Engineer: The target is the bacterial transcriptional regulatory protein WalR.

Target sequence: MREIKLLLVDDEQDFVETLAERLRLRDFGSTVALDGETALSIVQEGVPDVMLLDIMMPGINGLEVLERVKENYPNVQVIIVTGHGGEKEKTRAMQLGAFAYMTKPVDFETLIITIMAAFEQINVEP

Starting minibinder: MSKEERERRRRERIEKLILEVEKKARRVIKESGDEELLAEFEKFVKENESEYDNGEKQPKILQTLLNFIQQGEKVIREQEAQ

Predicted structure:
């Protein structure tokens, strides 16, 4: 099991469970949240290293989750993974401190590389 | 380990990841057959490859290479959608 603590946040249960299984086969443990409120609760209980975060979710949306996480846990690296690929949303996510913005469908090997790069950026002093 | 050594090793690890993304981007774009996109990609690589170990530029370089991959994958999907 790799040392990276990974939180997957997406309301599409089949997608996120499939992703978690693929990650497990590559030795990435993960925790899953199906909504933003649950994600914030999980972060509070155990701060992850990297969060994969969808934007369009019922309730609290992913940009608000991103903002709250970066505000309260600035070392958490957030990678947006979403079917909604508007340039406006991408610009806002990067302004809020997302490490990367990836549009579904996402190549799995590219996602793995991005997770590892995000992890390496933890503790980079401003 | 000194702070300087930790930062150097981090930059080196990220540089290796950037090189892996560049390789993937090249494969995807070549597979797409989009010659204009390939020319844009190779221009970016030529202009930026000397900065792959520059910690300040690594995040933007990585994001730009990820964008190239997504662009190439989109072209392929559109071809397959008939």
């Amino acid at each position: 099991m790799r040392e990276i603590k990974l939180l997957l946040v997406d309301d599409e249960q089949d997608f996120v469970e499939t992703l978690a299984e693929r990650l497990r086969l590559r030795d990435f443990g993960s925790t899953v949240a199906l909504d933003g409120e649950t994600a914030l609760s999980i972060v509070q209980e155990g701060v992850p290293d990297v969060m994969l975060l969808d934007i369009m979710m019922p309730g609290i949306n992913g940009l608000e989750v991103l903002e709250r996480v970066k505000e309260n846990y600035p070392n958490v690296q957030v990678i947006i993974v979403t079917g909604h690929g508007g340039e406006k949303e991408k610009t806002r996510a990067m302004q809020l401190g997302a490490f990367a913005y990836m549009t579904k469908p996402v190549d799995f090997e590219t996602l793995i590389i991005t997770i590892m790069a995000a992890f390496e950026q933890i503790n980079v002093e401003p | 380990m000194s702070k300087e050594e930790r930062e150097r090793r981090r930059r080196e690890r990220i540089e290796k990841l950037i090189l892996e993304v560049e390789k993937k981007a090249r494969r995807v774009i070549k597979e797409s057959g989009d010659e204009e996109l390939l020319a844009e990609f190779e221009k970016f690589v030529k202009e930026n490859e000397s900065e792959y170990d520059n910690g300040e530029k690594q995040p933007k370089i990585l994001q730009t290479l990820l964008n190239f991959i997504q662009q190439g994958e989109k072209v392929i999907r559109e071809q397959e959608a008939q």

Analyst: Every structure and binding outcome here is predicted from a computer model of the interface, and none is measured.

Engineer: The first candidate is Q63W in the binder. How does it compare with the start?

Analyst: Predicted affinity is about the same. On binder helix 3, Q63 rests against target A100 and hydrogen-bonds to the backbone of target Y101. Tryptophan instead meets target M94 and bonds to the backbone of target F99. Nearby contacts rearrange, and binder N67 loses its hydrogen bond to target K90. Gains and losses seem to cancel, so the starting design remains the incumbent.

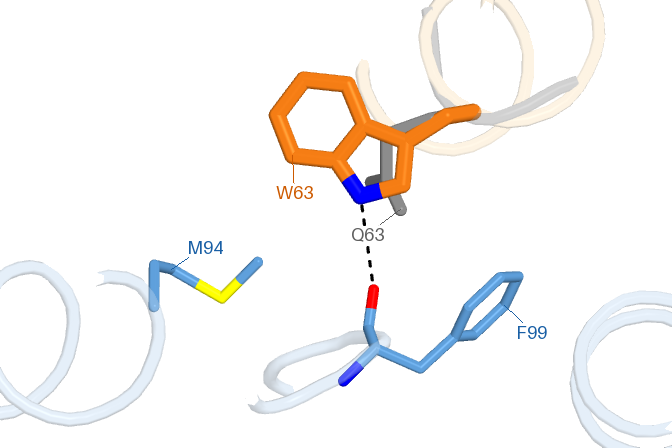
Q63W beside target M94 and F99, with the old binder laid onto the new pose, the old side chain gray, the new one orange and target residues blue. Each close-up shows one of several predicted models, with close polar atoms joined by dashes; the text counts only contacts that most of the models share.

Engineer: What about R10L, on binder helix 1?

Analyst: Predicted affinity falls. The arginine lies against target E120 and V124 and hydrogen-bonds to the E120 backbone. Leucine is shorter and its side chain cannot make that bond, which may explain the loss, but this candidate has no reliable modeled placement from which to read new contacts.

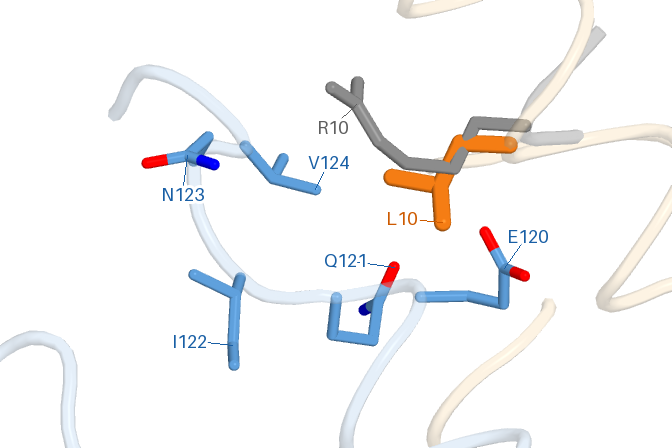
R10L laid onto the earlier design's pose, near target E120 through V124.

Engineer: One turn along that helix, what does R13H do?

Analyst: It lowers predicted affinity. Binder R13 both touches target E120 and forms a salt bridge with it. Histidine, usually uncharged, keeps the contact without the bridge. Binder Q63 gains a contact with target M94, apparently too little to make up for the lost charge pair.

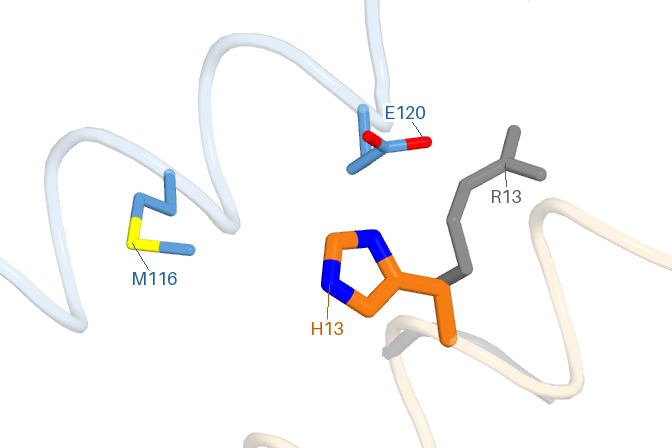
R13H with target M116 and E120.

Engineer: How does L66F fare on binder helix 3?

Analyst: Predicted affinity drops. The leucine only grazes target A100, M102, T110 and T114, whereas phenylalanine presses against A100 and T114. Binder P59 and Q63 gain contacts too, while binder L62 loses target F99. The ring may disturb its neighbors, though the contacts don't clearly explain the decline.

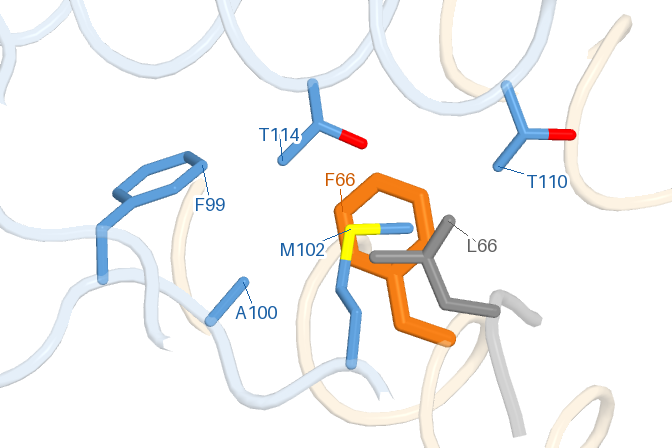
L66F among target F99, A100, M102, T110 and T114.

Engineer: And R13E in the binder?

Analyst: Predicted affinity falls sharply. An acid replaces the arginine that pairs with target E120, so attraction probably turns into repulsion. That is an inference from the charges, since the new complex cannot be modeled with confidence.

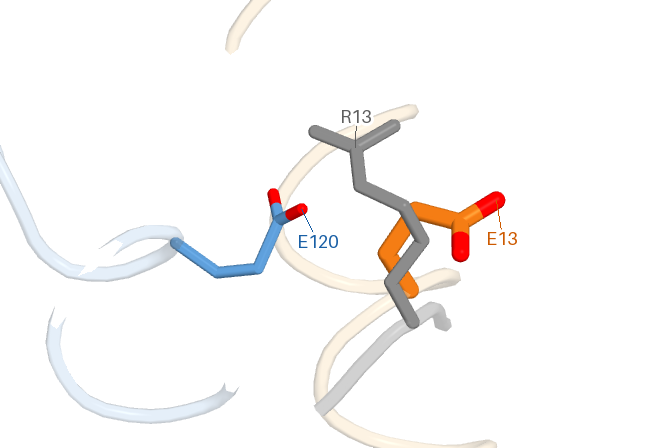
R13E with target E120.

Engineer: What happens with the shorter acid, R13D?

Analyst: Again there is a large fall in predicted affinity. The binder's placement is uncertain here too, but aspartate likewise cannot form a salt bridge with target E120. The two acids together suggest that negative charge is unwelcome at either length.

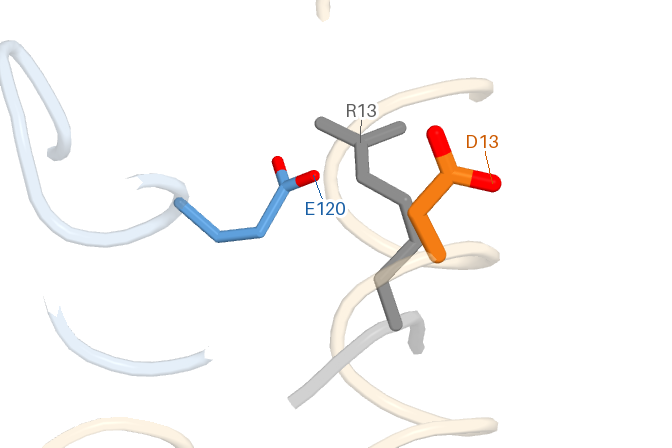
R13D with target E120.

Engineer: Next door on binder helix 1, what comes of I14M?

Analyst: Predicted affinity rises sharply. The isoleucine contacts target E120 and Q121, while methionine contacts A117 and Q121, and binder P59 now meets target Q121 as well. The longer, unbranched side chain plausibly reaches the small nonpolar surface of A117 more easily. This candidate becomes the incumbent, and M14 is carried forward.

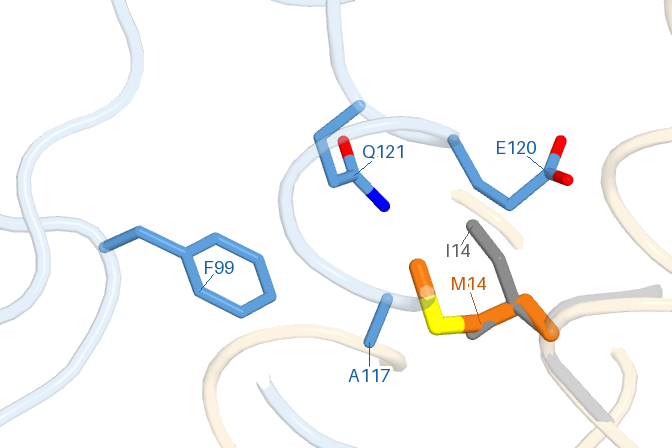
I14M with target F99, A117, E120 and Q121.

Engineer: On that background, what does the binder mutation Q63M give?

Analyst: A fall in predicted affinity. Methionine keeps the contacts that glutamine has here with target M94 and A100, but loses the hydrogen bond to the backbone of target Y101. Contacts also shift around binder Q70, and binder E73 comes near the like-charged target D107. A hydrogen-bond donor may matter at position 63, which would fit tryptophan being tolerated earlier.

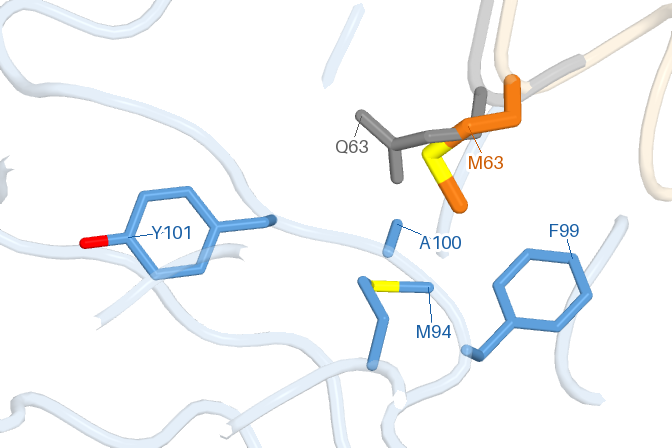
Q63M with target M94, F99, A100 and Y101.

Engineer: What if the binder carries R10K?

Analyst: Predicted affinity falls steeply. In the incumbent, R10 lies along target E120 and V124. Lysine gives up both contacts and hydrogen-bonds to the backbone of target I122 instead. Positive charge alone seems insufficient, and arginine's reach and flat guanidinium group may be what suit this spot.

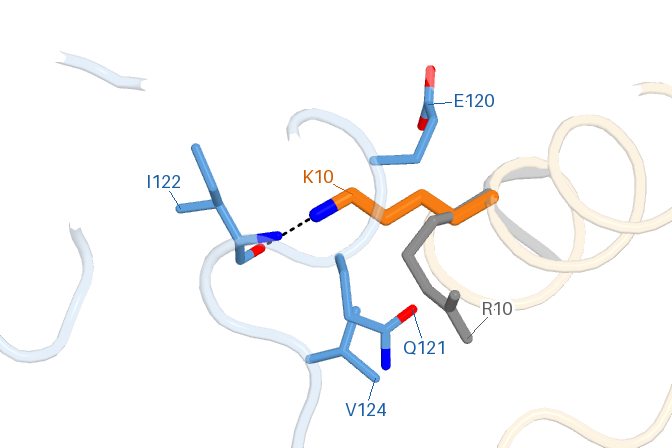
R10K with target E120, Q121, I122 and V124.

Engineer: How does R13H behave now that the binder has M14?

Analyst: This time the drop in predicted affinity is large. Histidine touches target E120 and hydrogen-bonds to it, but the salt bridge is gone. Despite some new contacts elsewhere, binder helix 3 loses its hydrogen bonds to target Y101 and K90. A neutral hydrogen bond appears to be a poor substitute for the charge pair.

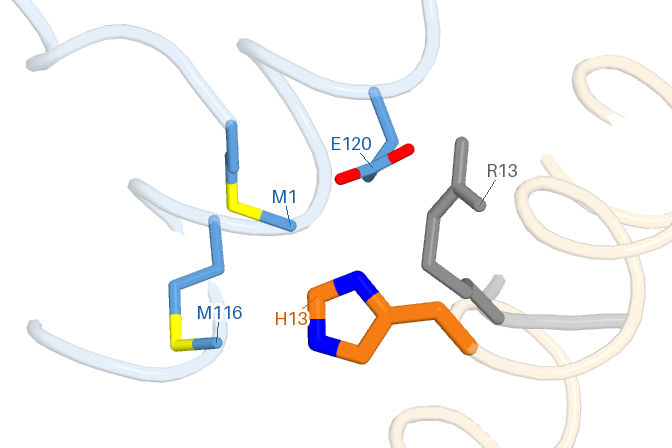
R13H with target M1, M116 and E120.

Engineer: What about G55A, in a binder loop?

Analyst: Predicted affinity goes down. Neither glycine nor alanine makes lasting contact with the target, so the contacts don't explain it. The loop may need a backbone shape that glycine adopts more readily.

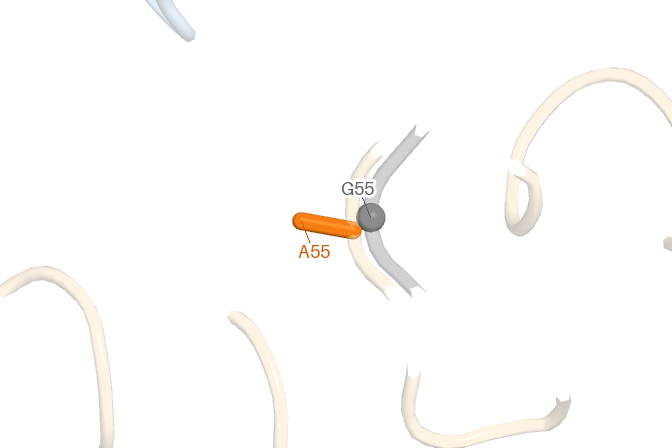
G55A, with no target residue close enough to be drawn.

Engineer: Back on binder helix 1, how does R10N do?

Analyst: It is far below the incumbent in predicted affinity. Where arginine rests against target E120 and V124, asparagine only brushes those residues and N123, probably because it is too short. Binder M14 also trades its contact with target Q121 for one with E120.

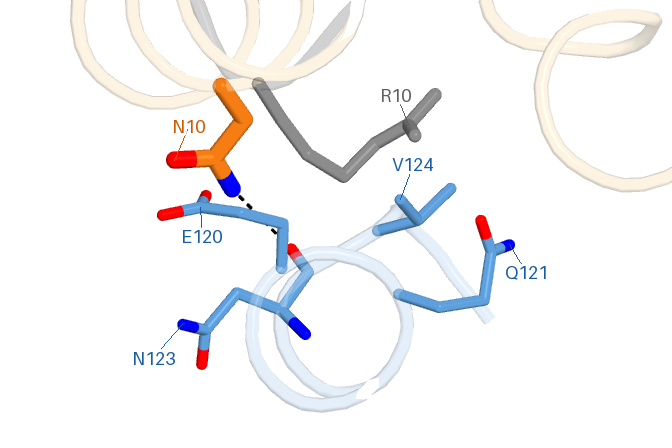
R10N with target E120, Q121, N123 and V124.

Engineer: And an aromatic side chain there, R10Y?

Analyst: Predicted affinity falls by a wide margin. Tyrosine makes only glancing contact with target E120 and Q121, and the binder shifts on the target. Helix 3 picks up contacts, but binder M14 loses target A117 and Q121, and binder L17 loses target I113. Bulk apparently cannot stand in for arginine either.

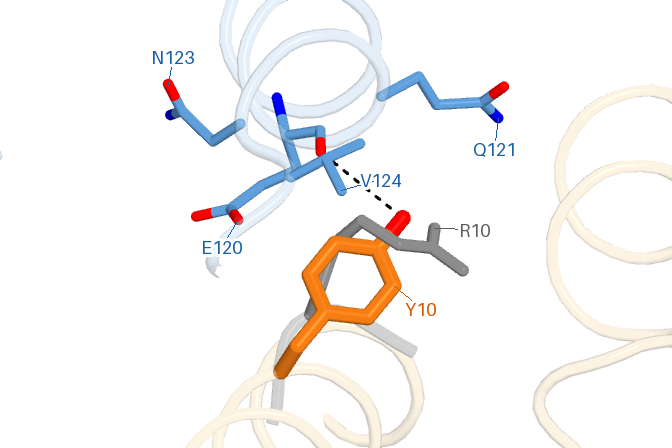
R10Y with target E120, Q121, N123 and V124.

Engineer: What is the effect of L66G on binder helix 3?

Analyst: A large loss of predicted affinity. Glycine removes a side chain that lightly touches target A100, M102, T110 and T114, and no dependable bound arrangement emerges. It may leave a cavity or loosen the helix. Since phenylalanine also does worse, leucine seems a suitable size for this space.

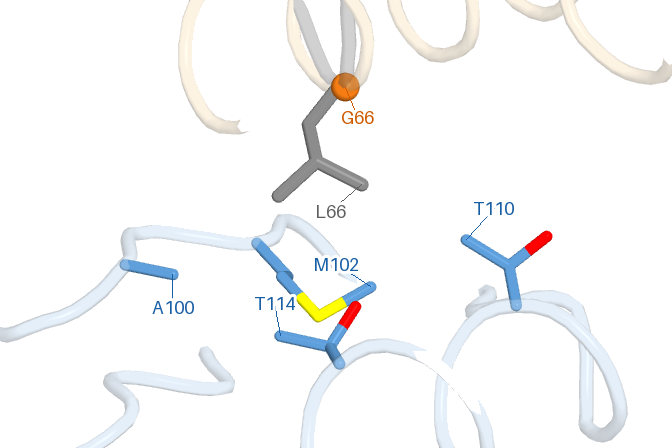
L66G laid onto the earlier design's pose, near target A100, M102, T110 and T114.

Engineer: Where does K24S, on binder helix 1, come out?

Analyst: Predicted affinity falls. The lysine lies against D107 in a target loop and forms a salt bridge with it, while serine merely skims target T110. Binder Q70 also loses a hydrogen bond to target T103. The missing charge pair is the likeliest cause.

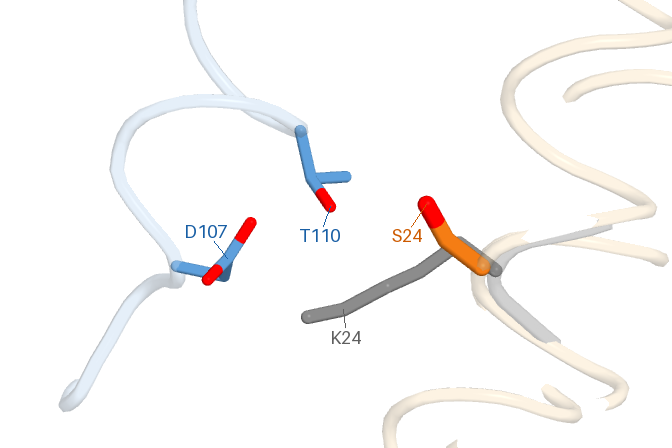
K24S with target D107 and T110.

Engineer: What does P59K do on binder helix 3?

Analyst: It raises predicted affinity. Proline touches only target Q121, whereas lysine spans Q121 and F99, perhaps by laying its long hydrocarbon stem against the ring. Binder L62 gains target A117, and binder Q63 moves its hydrogen bond from the target backbone at Y101 to F99. Binder K24 and Q70 lose some contact, apparently at tolerable cost. The incumbent now carries I14M+P59K.

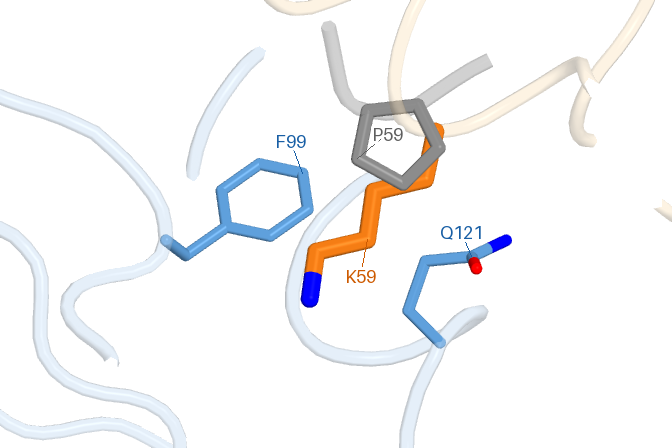
P59K with target F99 and Q121.

Engineer: And L62F, a turn further along the same helix?

Analyst: Predicted affinity rises. Leucine contacts target F99 and A117, and phenylalanine keeps both while adding target I113 and T114. The ring plausibly fills more of this largely nonpolar patch, although binder V21 loses touch with target I113. The mutation joins the incumbent.

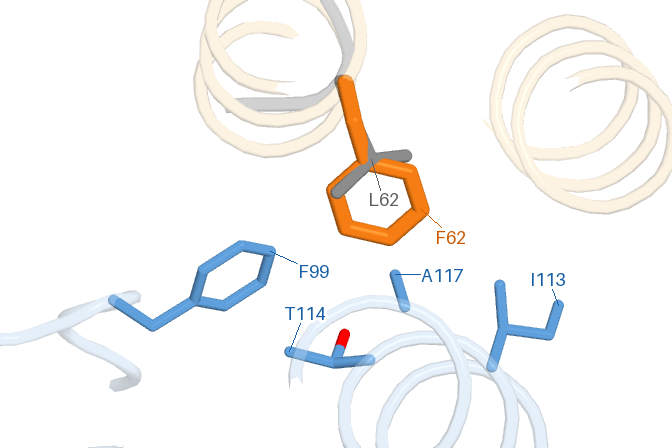
L62F with target F99, I113, T114 and A117.

Engineer: How does the binder respond to K59N?

Analyst: Its predicted affinity falls, so K59 stays. Asparagine keeps target Q121 but loses F99. Binder M14 also loses target Q121, and binder R10 loses its hydrogen bond to the backbone of target E120. Both proline and asparagine miss F99, which suggests that lysine's length is useful.

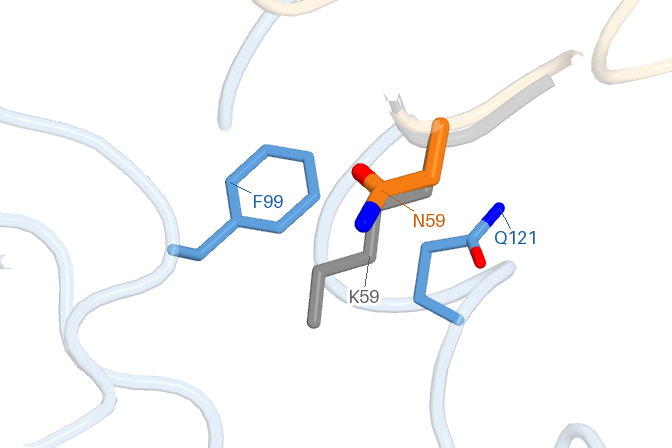
K59N with target F99 and Q121.

Engineer: Which candidate ranks highest overall?

Analyst: The one with I14M+P59K+L62F. Its predicted affinity is far above that of the start, and its interface is modeled with confidence.

Final sequence: MSKEERERRRRERMEKLILEVEKKARRVIKESGDEELLAEFEKFVKENESEYDNGEKQKKIFQTLLNFIQQGEKVIREQEAQ

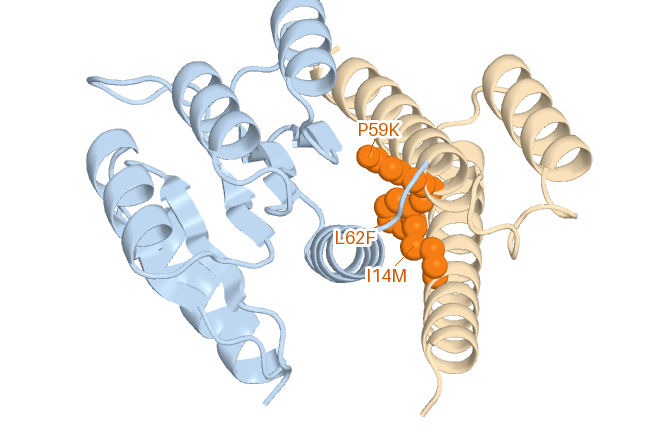
The whole final complex, with the target pale blue, the binder pale orange and the side chains of I14M+P59K+L62F as orange spheres.

Engineer: So what does WalR want from a binder?

Analyst: The predictions favor two binder helices covering target F99 and the helical surface from I113 to Q121. On the binder, that means a flexible methionine at 14 for target A117 and Q121, a long side chain such as lysine at 59 for F99 and Q121, and phenylalanine at 62 to bridge F99 and the target helix. Binder L17 adds nonpolar contact with target I113, M116 and A117, though no candidate tests it.

Around that patch, they favor binder R13 and K24 for salt bridges with target E120 and D107, and arginine specifically at binder position 10, against target E120 and V124. Binder position 63 appears to prefer a side chain that can hydrogen-bond to the target backbone.

The binder changes predicted to weaken binding are an acid or histidine at 13, any of the tested replacements for R10, serine at 24, asparagine at 59 and methionine at 63. The predictions also favor keeping binder L66 and G55, even though they make little or no direct contact with the target.